Researcher: The nanobody covers a patch of loops and strands on a phosphoesterase from the Terrabacteria group, including the very start of the target chain.

The target sequence is: MNYLVISDTHSIGSKLINLISRYPGYQIIHLGDAQDDLSFLKKMNAIVVRGNCDFEGKDEIILDSIYGKMLITHGHLYNVKNRYDNIYYRGLELNCKYILFGHTHQALAQDINGHYLLNPGSLKNGTYILIEKGIPILKNDFE

The starting nanobody is: QVQLVESGGGLVQPGRSLRLSCAASGYDFSLRNMAWYRQAPGKQRELVASIDRVGEGDYADSVKGRFTISRDNGKNTVYLQMNSLKPEDTAVYYCNVNYSDYWGQGTQVTVSS

Folding the sequences together gives this model.
């Protein structure tokens, strides 16, 4: 299973549709603040968490993968604009290999002691993450 | 209403093969990724294999090279071909619409001498 990880699209519309069409068969994960993009994401069977700008949805989701568990959250509840230790330790507590968050609009992909700390940034800034056969790849080529 | 019906389980000797089927209805099957899980007695349910909507499969290390997941979108069916079965493969096998609350009832696979 390959994954397309995006966040903070804030009603970006057709640019989201175009990106998704490039990765057929990828499971879409949206880390929150989708706003008007939510209806399209639901039609595409995306996994979507609630961001601080969203009205409804789950705050946190744990996913199974053959590569390890994924902690999926927007991050606004973990003070990620100021520090990453809270969300990192939450991932460790839950035995998650992948710790996915958004909110900061700043792309990040780090391996910390065998645990991936991942933020796709905002698609408005042309960033997203692919997880291909368990390997995260930060993409920064959207214009 | 989403329905998943597994079949093809049974009692087999080690080294033999089984083919599990999961007939799906109540949703657009061709647009959804699918998974097989298993649960042995006293153990947590574990992911065995998954298949994306374009037919690419992924496998847990314990079954790689022995199991093959496939799908037929014309029949709304996902399959698990299980070759070279081992006693450790004994479990109830569940079909799942991937990353959803939609599960089949399960089918028992028992591998014993």

How do they meet?

Modeller: The binder's CDR1 reaches target Met1, Gln27 and Asn45. CDR2 lies against target Met1, Pro24, Gly25, Ile66 and Tyr67, and CDR3 sits over the strands. Numbering is sequential along each chain and follows no antibody scheme. All structures and binding outcomes here are computer predictions, not measurements. Each candidate is compared with its parent, the best design so far.

Researcher: In CDR3, Tyr99 rests against target Tyr3, Gln27, Ile47 and Leu63, with hydrogen bonds to Tyr3 and the Asp64 backbone. What does p.Tyr99Arg do?

Modeller: Predicted affinity decreases sharply, and the parent stays. No reliable pose emerges, but a positive charge may fit poorly against this largely hydrophobic patch.

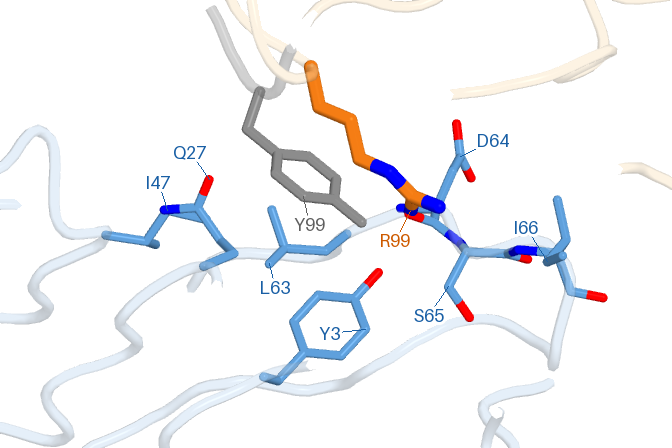
Edit p.Tyr99Arg is overlaid on the parent's pose, with the old side chain gray, the new one orange, and target residues including Tyr3, Ile47 and Leu63 blue. Here and below, any dashes link polar atoms that lie close in one sampled model; the discussion ignores those that don't recur across predictions.

Researcher: In CDR1, Arg32 contacts and hydrogen-bonds to target Asn45, while Asn33 touches target Met1 and hydrogen-bonds to Gln27. What about p.Arg32Leu with p.Asn33His?

Modeller: The pair is predicted to be very damaging, and the binder cannot be placed with confidence. Histidine may be too bulky to reproduce asparagine's hydrogen bond, though the two effects are not separated.

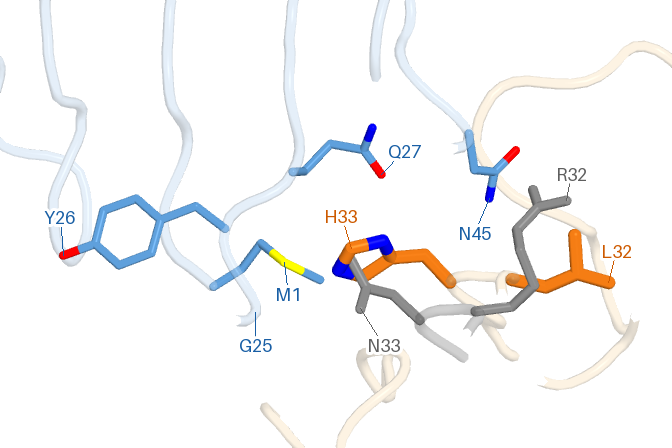
Edits p.Arg32Leu and p.Asn33His appear with target Met1, Gln27 and Asn45.

Researcher: In CDR2, Arg53 grazes target Pro24 and Gly25. Binder Asp58 leans on target Ile66 and hydrogen-bonds to Tyr67 and the Met1 backbone. How does p.Arg53Phe with p.Asp58Ser fare?

Modeller: It brings a large decrease in predicted affinity, with no dependable pose. Serine may be too short to bridge aspartate's two partners, but the phenylalanine could also contribute.

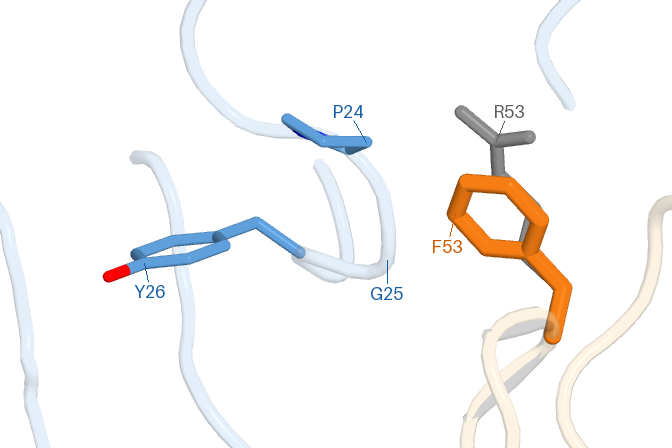
Edit p.Arg53Phe is overlaid on the parent's pose beside target Pro24, Gly25 and Tyr26.

Researcher: Binder Tyr59 just brushes target Ile66, and binder Tyr99 covers the strand patch. What if p.Tyr59Trp accompanies p.Tyr99Arg?

Modeller: That is predicted to be severely damaging, and the pose is uncertain. The arginine alone is enough for a large loss, so this says little about tryptophan, except that it provides no rescue.

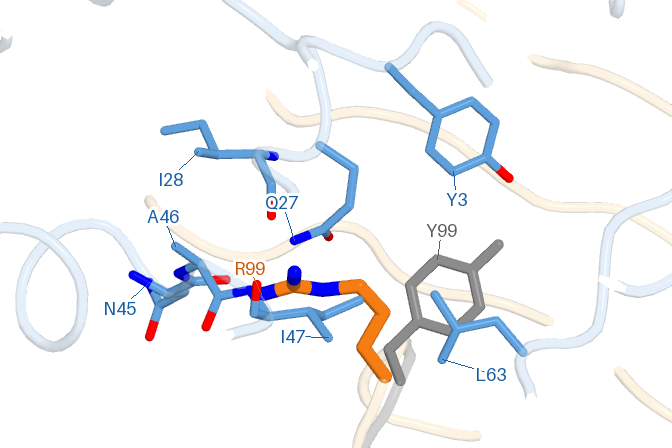
Edit p.Tyr99Arg is laid onto the parent's pose near target Tyr3, Gln27, Ile47 and Leu63.

Researcher: Asp52 in CDR2 sits against target Met1 and Gly25. What follows from p.Asp52Ser?

Modeller: Predicted affinity increases, and this candidate becomes the parent. Ser52 keeps the contact with target Gly25 and gives up Met1, so added contact does not explain the gain. Perhaps a small neutral side chain is easier to bury here than a carboxylate with no hydrogen bond to the target.

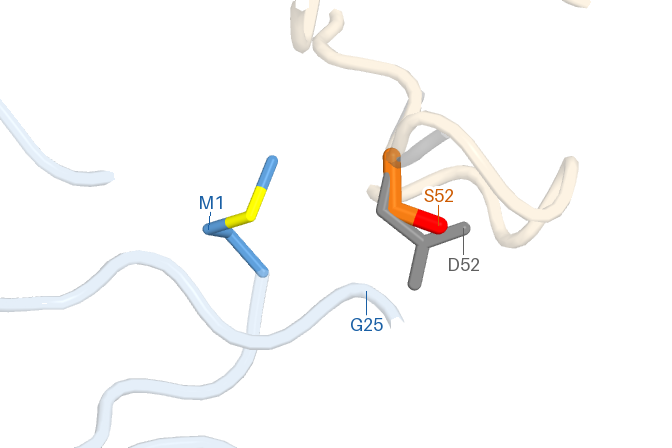
Edit p.Asp52Ser is shown with target Met1 and Gly25.

Researcher: Binder Arg53 now rests on target Gly25, and binder Val54 on Pro24 and Gly25. What happens with p.Arg53Asn and p.Val54Ile?

Modeller: Together they are predicted to be strongly damaging and are not kept. Ile54 retains both loop contacts, whereas Asn53 scarcely reaches target Gly25. Losing arginine's reach may matter, although isoleucine's shape cannot be ruled out.

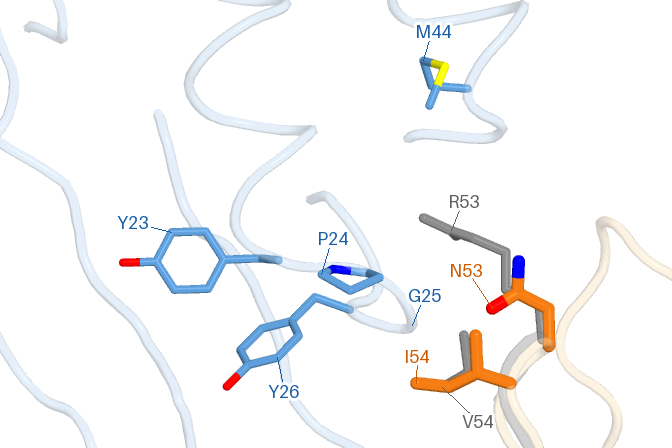
Edits p.Arg53Asn and p.Val54Ile appear near target Pro24, Gly25 and Tyr26.

Researcher: Binder Ile51 makes only glancing contact with target Met1, while binder Asp58 engages Met1, Ile66 and Tyr67. What of p.Ile51Phe plus p.Asp58Ser?

Modeller: Predicted affinity falls steeply, leaving no trustworthy pose. Both candidates with Ser58 fare badly, which hints that the aspartate matters, but a bulky ring at position 51 might also distort CDR2.

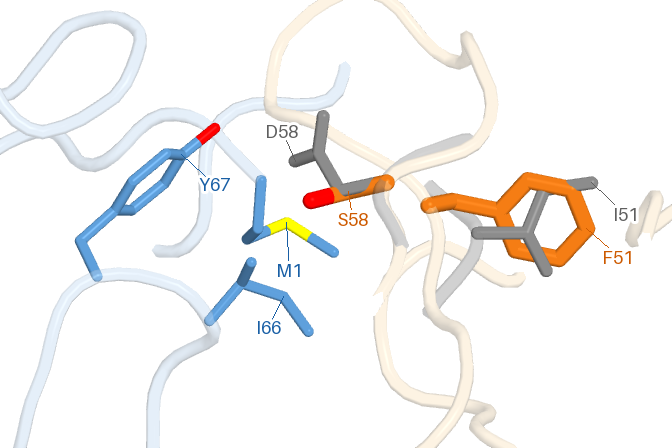
Edits p.Ile51Phe and p.Asp58Ser are overlaid on the parent's pose with target Met1, Ile66 and Tyr67.

Researcher: Binder Ser50 skims target Met1, binder Val54 contacts Pro24 and Gly25, and binder Tyr99 has its packing and hydrogen bonds across the strands. How do p.Ser50Asp, p.Val54Leu and p.Tyr99Gly do together?

Modeller: The combination is predicted to be advantageous, and all three edits carry forward. Asp50 presses against target Met1, Leu54 keeps the loop contacts, and Gly99 hardly touches target Ile47 and Leu63. Framework Tyr37 and Leu47 gain contact with target Asp64, Tyr37 with a hydrogen bond, while binder Arg53 eases off Gly25. Removing the large ring may let the framework settle closer, and Asp50 may suit the target's amino terminus. No single edit can take the credit.

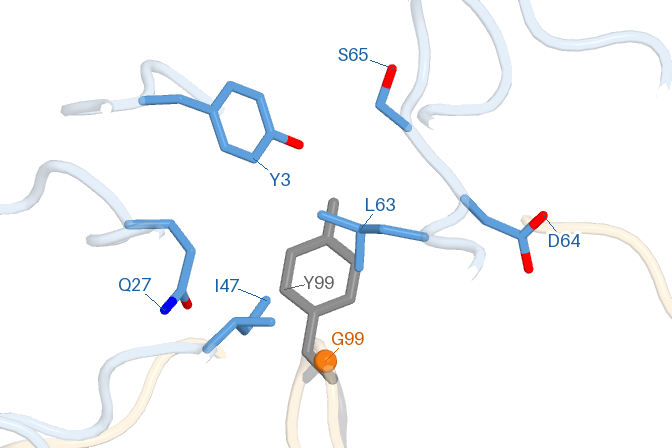
Edit p.Tyr99Gly is shown with target Tyr3, Gln27, Ile47, Leu63 and Asp64.

Researcher: With binder Asp50 against target Met1, binder Ile51 grazing it, and binder Arg53 brushing Pro24 and Gly25, what do p.Asp50Glu, p.Ile51Arg and p.Arg53Glu do?

Modeller: They greatly decrease predicted affinity, and no convincing pose results. Glutamate may be too long beside target Met1, or the rearranged charges may unsettle CDR2.

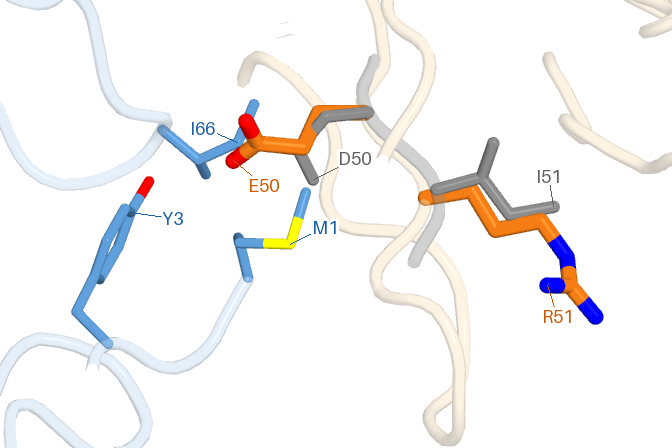
Edits p.Asp50Glu and p.Ile51Arg are laid onto the parent's pose near target Met1, Tyr3 and Ile66.

Researcher: Binder Leu54 lies on target Pro24 and Gly25. What does p.Leu54Val change?

Modeller: It is predicted to be tolerated, with affinity essentially unchanged, so the parent keeps leucine. Valine touches the same residues. This suggests that the earlier gain comes from position 50, position 99 or both.

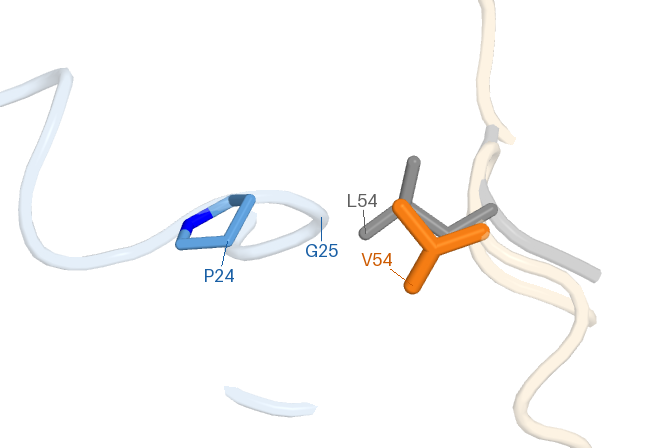
Edit p.Leu54Val appears beside target Pro24 and Gly25.

Researcher: Binder Asn33 contacts target Met1 and hydrogen-bonds to Gln27, while binder Gly99 is just within reach of target Ile47 and Leu63. What about p.Asn33Phe with p.Gly99Leu?

Modeller: A heavy loss of affinity is predicted, without a reliable pose. Phenylalanine's side chain cannot supply the hydrogen bond, and added bulk at either site might hold the surfaces apart.

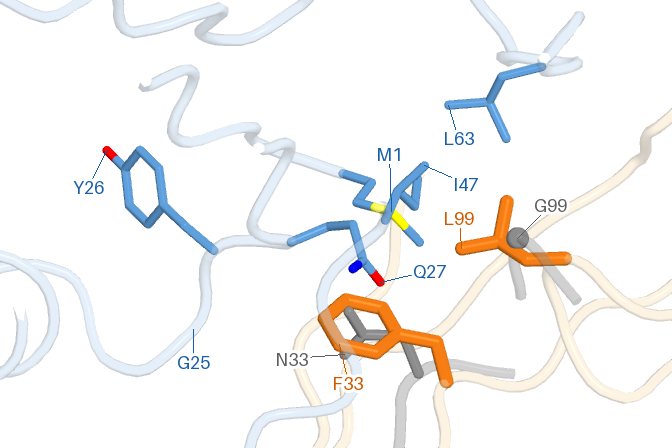
Edits p.Asn33Phe and p.Gly99Leu are shown with target Met1, Gln27, Ile47 and Leu63.

Researcher: Binder Asp58 still touches target Ile66 and hydrogen-bonds to Tyr67 and the Met1 backbone. How does p.Asp58Asn fare?

Modeller: It is predicted to be highly damaging. Asn58 keeps the bond to target Met1 but loses Tyr67 and Ile66, and a new contact between binder Ser52 and Met1 does not compensate. Since the two side chains are similar in size, the carboxylate probably matters, as an acceptor for the tyrosine hydroxyl and a negative charge near the amino terminus.

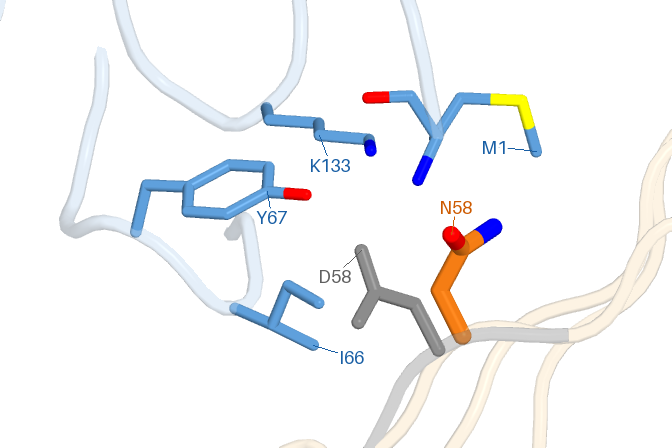
Edit p.Asp58Asn appears with target Met1, Ile66 and Tyr67.

Researcher: Binder Arg32 contacts and hydrogen-bonds to target Asn45, and Asp101 in CDR3 forms a salt bridge with target Lys58. What comes of p.Arg32Ile with p.Asp101Ser?

Modeller: Predicted affinity increases, making this the parent. Ile32 rests on target Asn45 without the hydrogen bond, Ser101 only grazes target Lys58, and binder Ser52 gains contact with Met1. The lost polar contacts may be worth little if water competes for them, but the contacts do not clearly explain the gain, and neither edit is isolated.

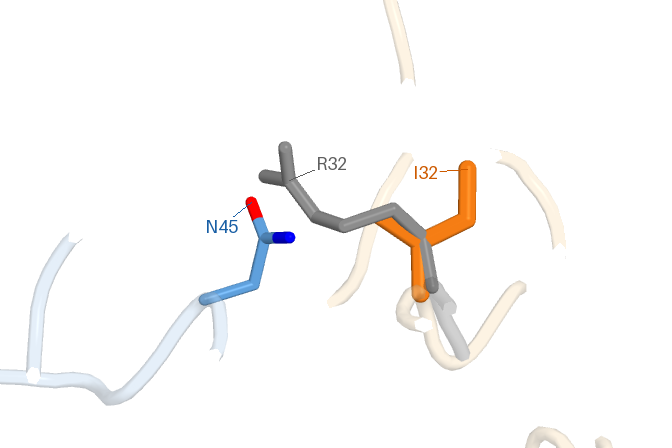
Edit p.Arg32Ile is shown beside target Asn45.

Researcher: Binder Asp50 now hydrogen-bonds to the backbone of target Met1 as well as packing against it, and binder Ser52 touches Met1 and Gly25. What do p.Asp50Ser and p.Ser52Asp do?

Modeller: The swap is predicted to be very damaging and is dropped. Ser50 loses the hydrogen bond and nearly all contact with target Met1, while Asp52 touches the same residues as serine. Net charge is unchanged, so the placement of the carboxylate appears to be what counts.

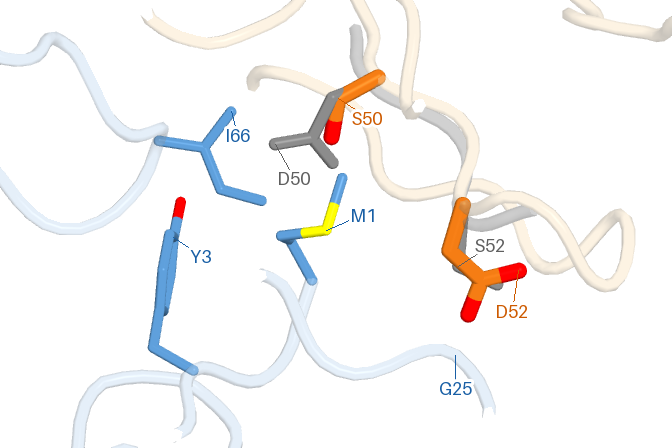
Edits p.Asp50Ser and p.Ser52Asp appear with target Met1, Tyr3, Gly25 and Ile66.

Researcher: Binder Ile51 lightly touches target Met1, as binder Gly99 does target Ile47 and Leu63. What about p.Ile51Thr with p.Gly99Ile?

Modeller: Predicted affinity drops far below the parent's. Thr51 remains marginal, Ile99 meets target Ile47, and binder Arg53 regains Gly25. However, binder Tyr37 loses its hydrogen bond to target Asp64, and binder Ser52 loses Met1. That fits the idea that bulk at position 99 displaces the framework, although threonine could also disturb CDR2.

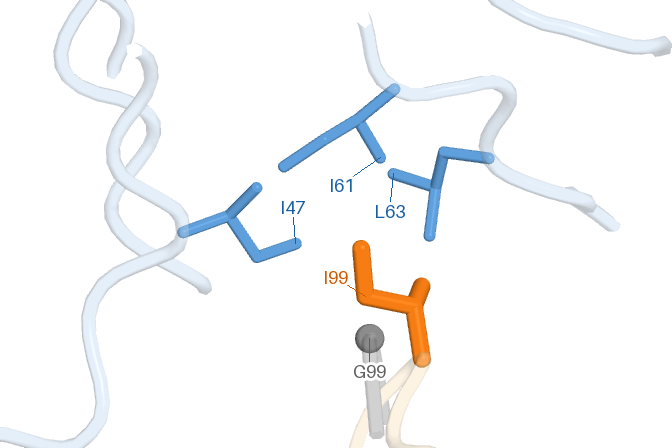
Edit p.Gly99Ile is shown with target Ile47, Ile61 and Leu63.

Researcher: Binder Asn33 and Asp50 both contact target Met1, and hydrogen-bond to Gln27 and the Met1 backbone respectively. How does p.Asn33Phe with p.Asp50Phe turn out?

Modeller: It is predicted to be severely damaging, with no credible pose. The rings remove both polar side chains and probably crowd the space around target Met1.

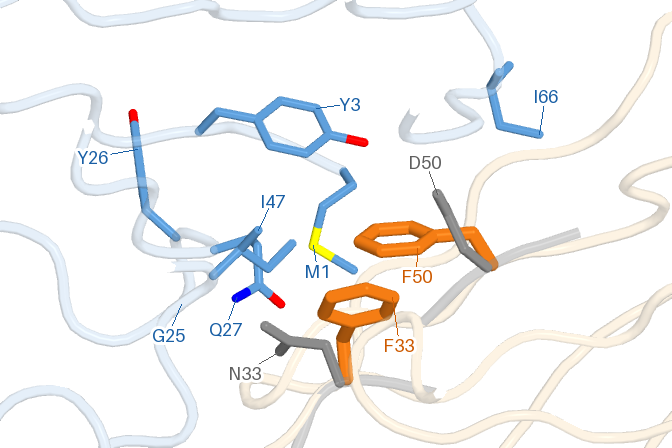
Edits p.Asn33Phe and p.Asp50Phe are overlaid on the parent's pose near target Met1, Tyr3 and Gln27.

Researcher: Which design is best overall?

Modeller: The one carrying p.Arg32Ile, p.Ser50Asp, p.Asp52Ser, p.Val54Leu, p.Tyr99Gly and p.Asp101Ser. Its predicted affinity is far above that of the starting nanobody, and its interface is modelled with confidence.

Its sequence is: QVQLVESGGGLVQPGRSLRLSCAASGYDFSLINMAWYRQAPGKQRELVADISRLGEGDYADSVKGRFTISRDNGKNTVYLQMNSLKPEDTAVYYCNVNGSSYWGQGTQVTVSS

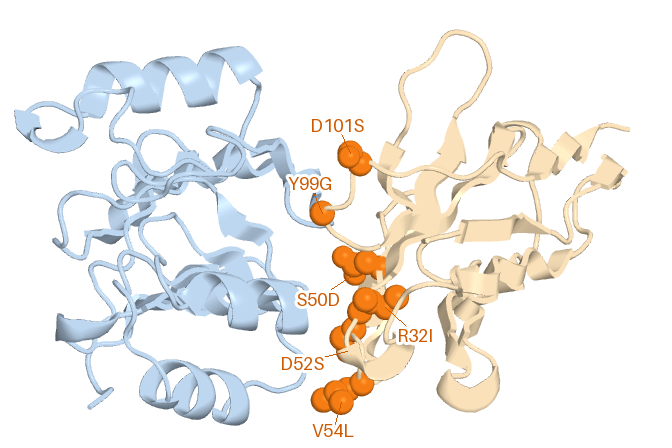
The whole final complex shows the target in pale blue and the binder in pale orange, with side chains that differ from the start as orange spheres.

Researcher: What does this target want from a binder?

Modeller: The predictions favor compact polar side chains around target Met1. Binder Asp50 and Asp58 both hydrogen-bond to its backbone, and Asp58 also bonds to target Tyr67. Any attraction to the amino terminus depends on the chain really starting there, and this sequence may be just one domain. Binder Asn33 touches Met1 and joins binder Asn98 in bonding to target Gln27. Single edits support aspartate at position 58 and small, neutral serine at 52.

Around that centre, the predictions accept leucine or valine at binder position 54 against target Pro24 and Gly25, with binder Arg53 bonding to the Pro24 backbone. They favor glycine at 99 in this setting, probably because it lets framework Tyr37 and Leu47 reach target Asp64. Binder Ile32, on target Asn45, is supported only as a pair with Ser101.

They disfavor asparagine at binder position 58, arginine at 99, and moving the aspartate from 50 to 52. Rings at 33 or 50, leucine or isoleucine at 99, and replacements for Ile51 or Arg53 also look risky, though that evidence comes only from combined edits.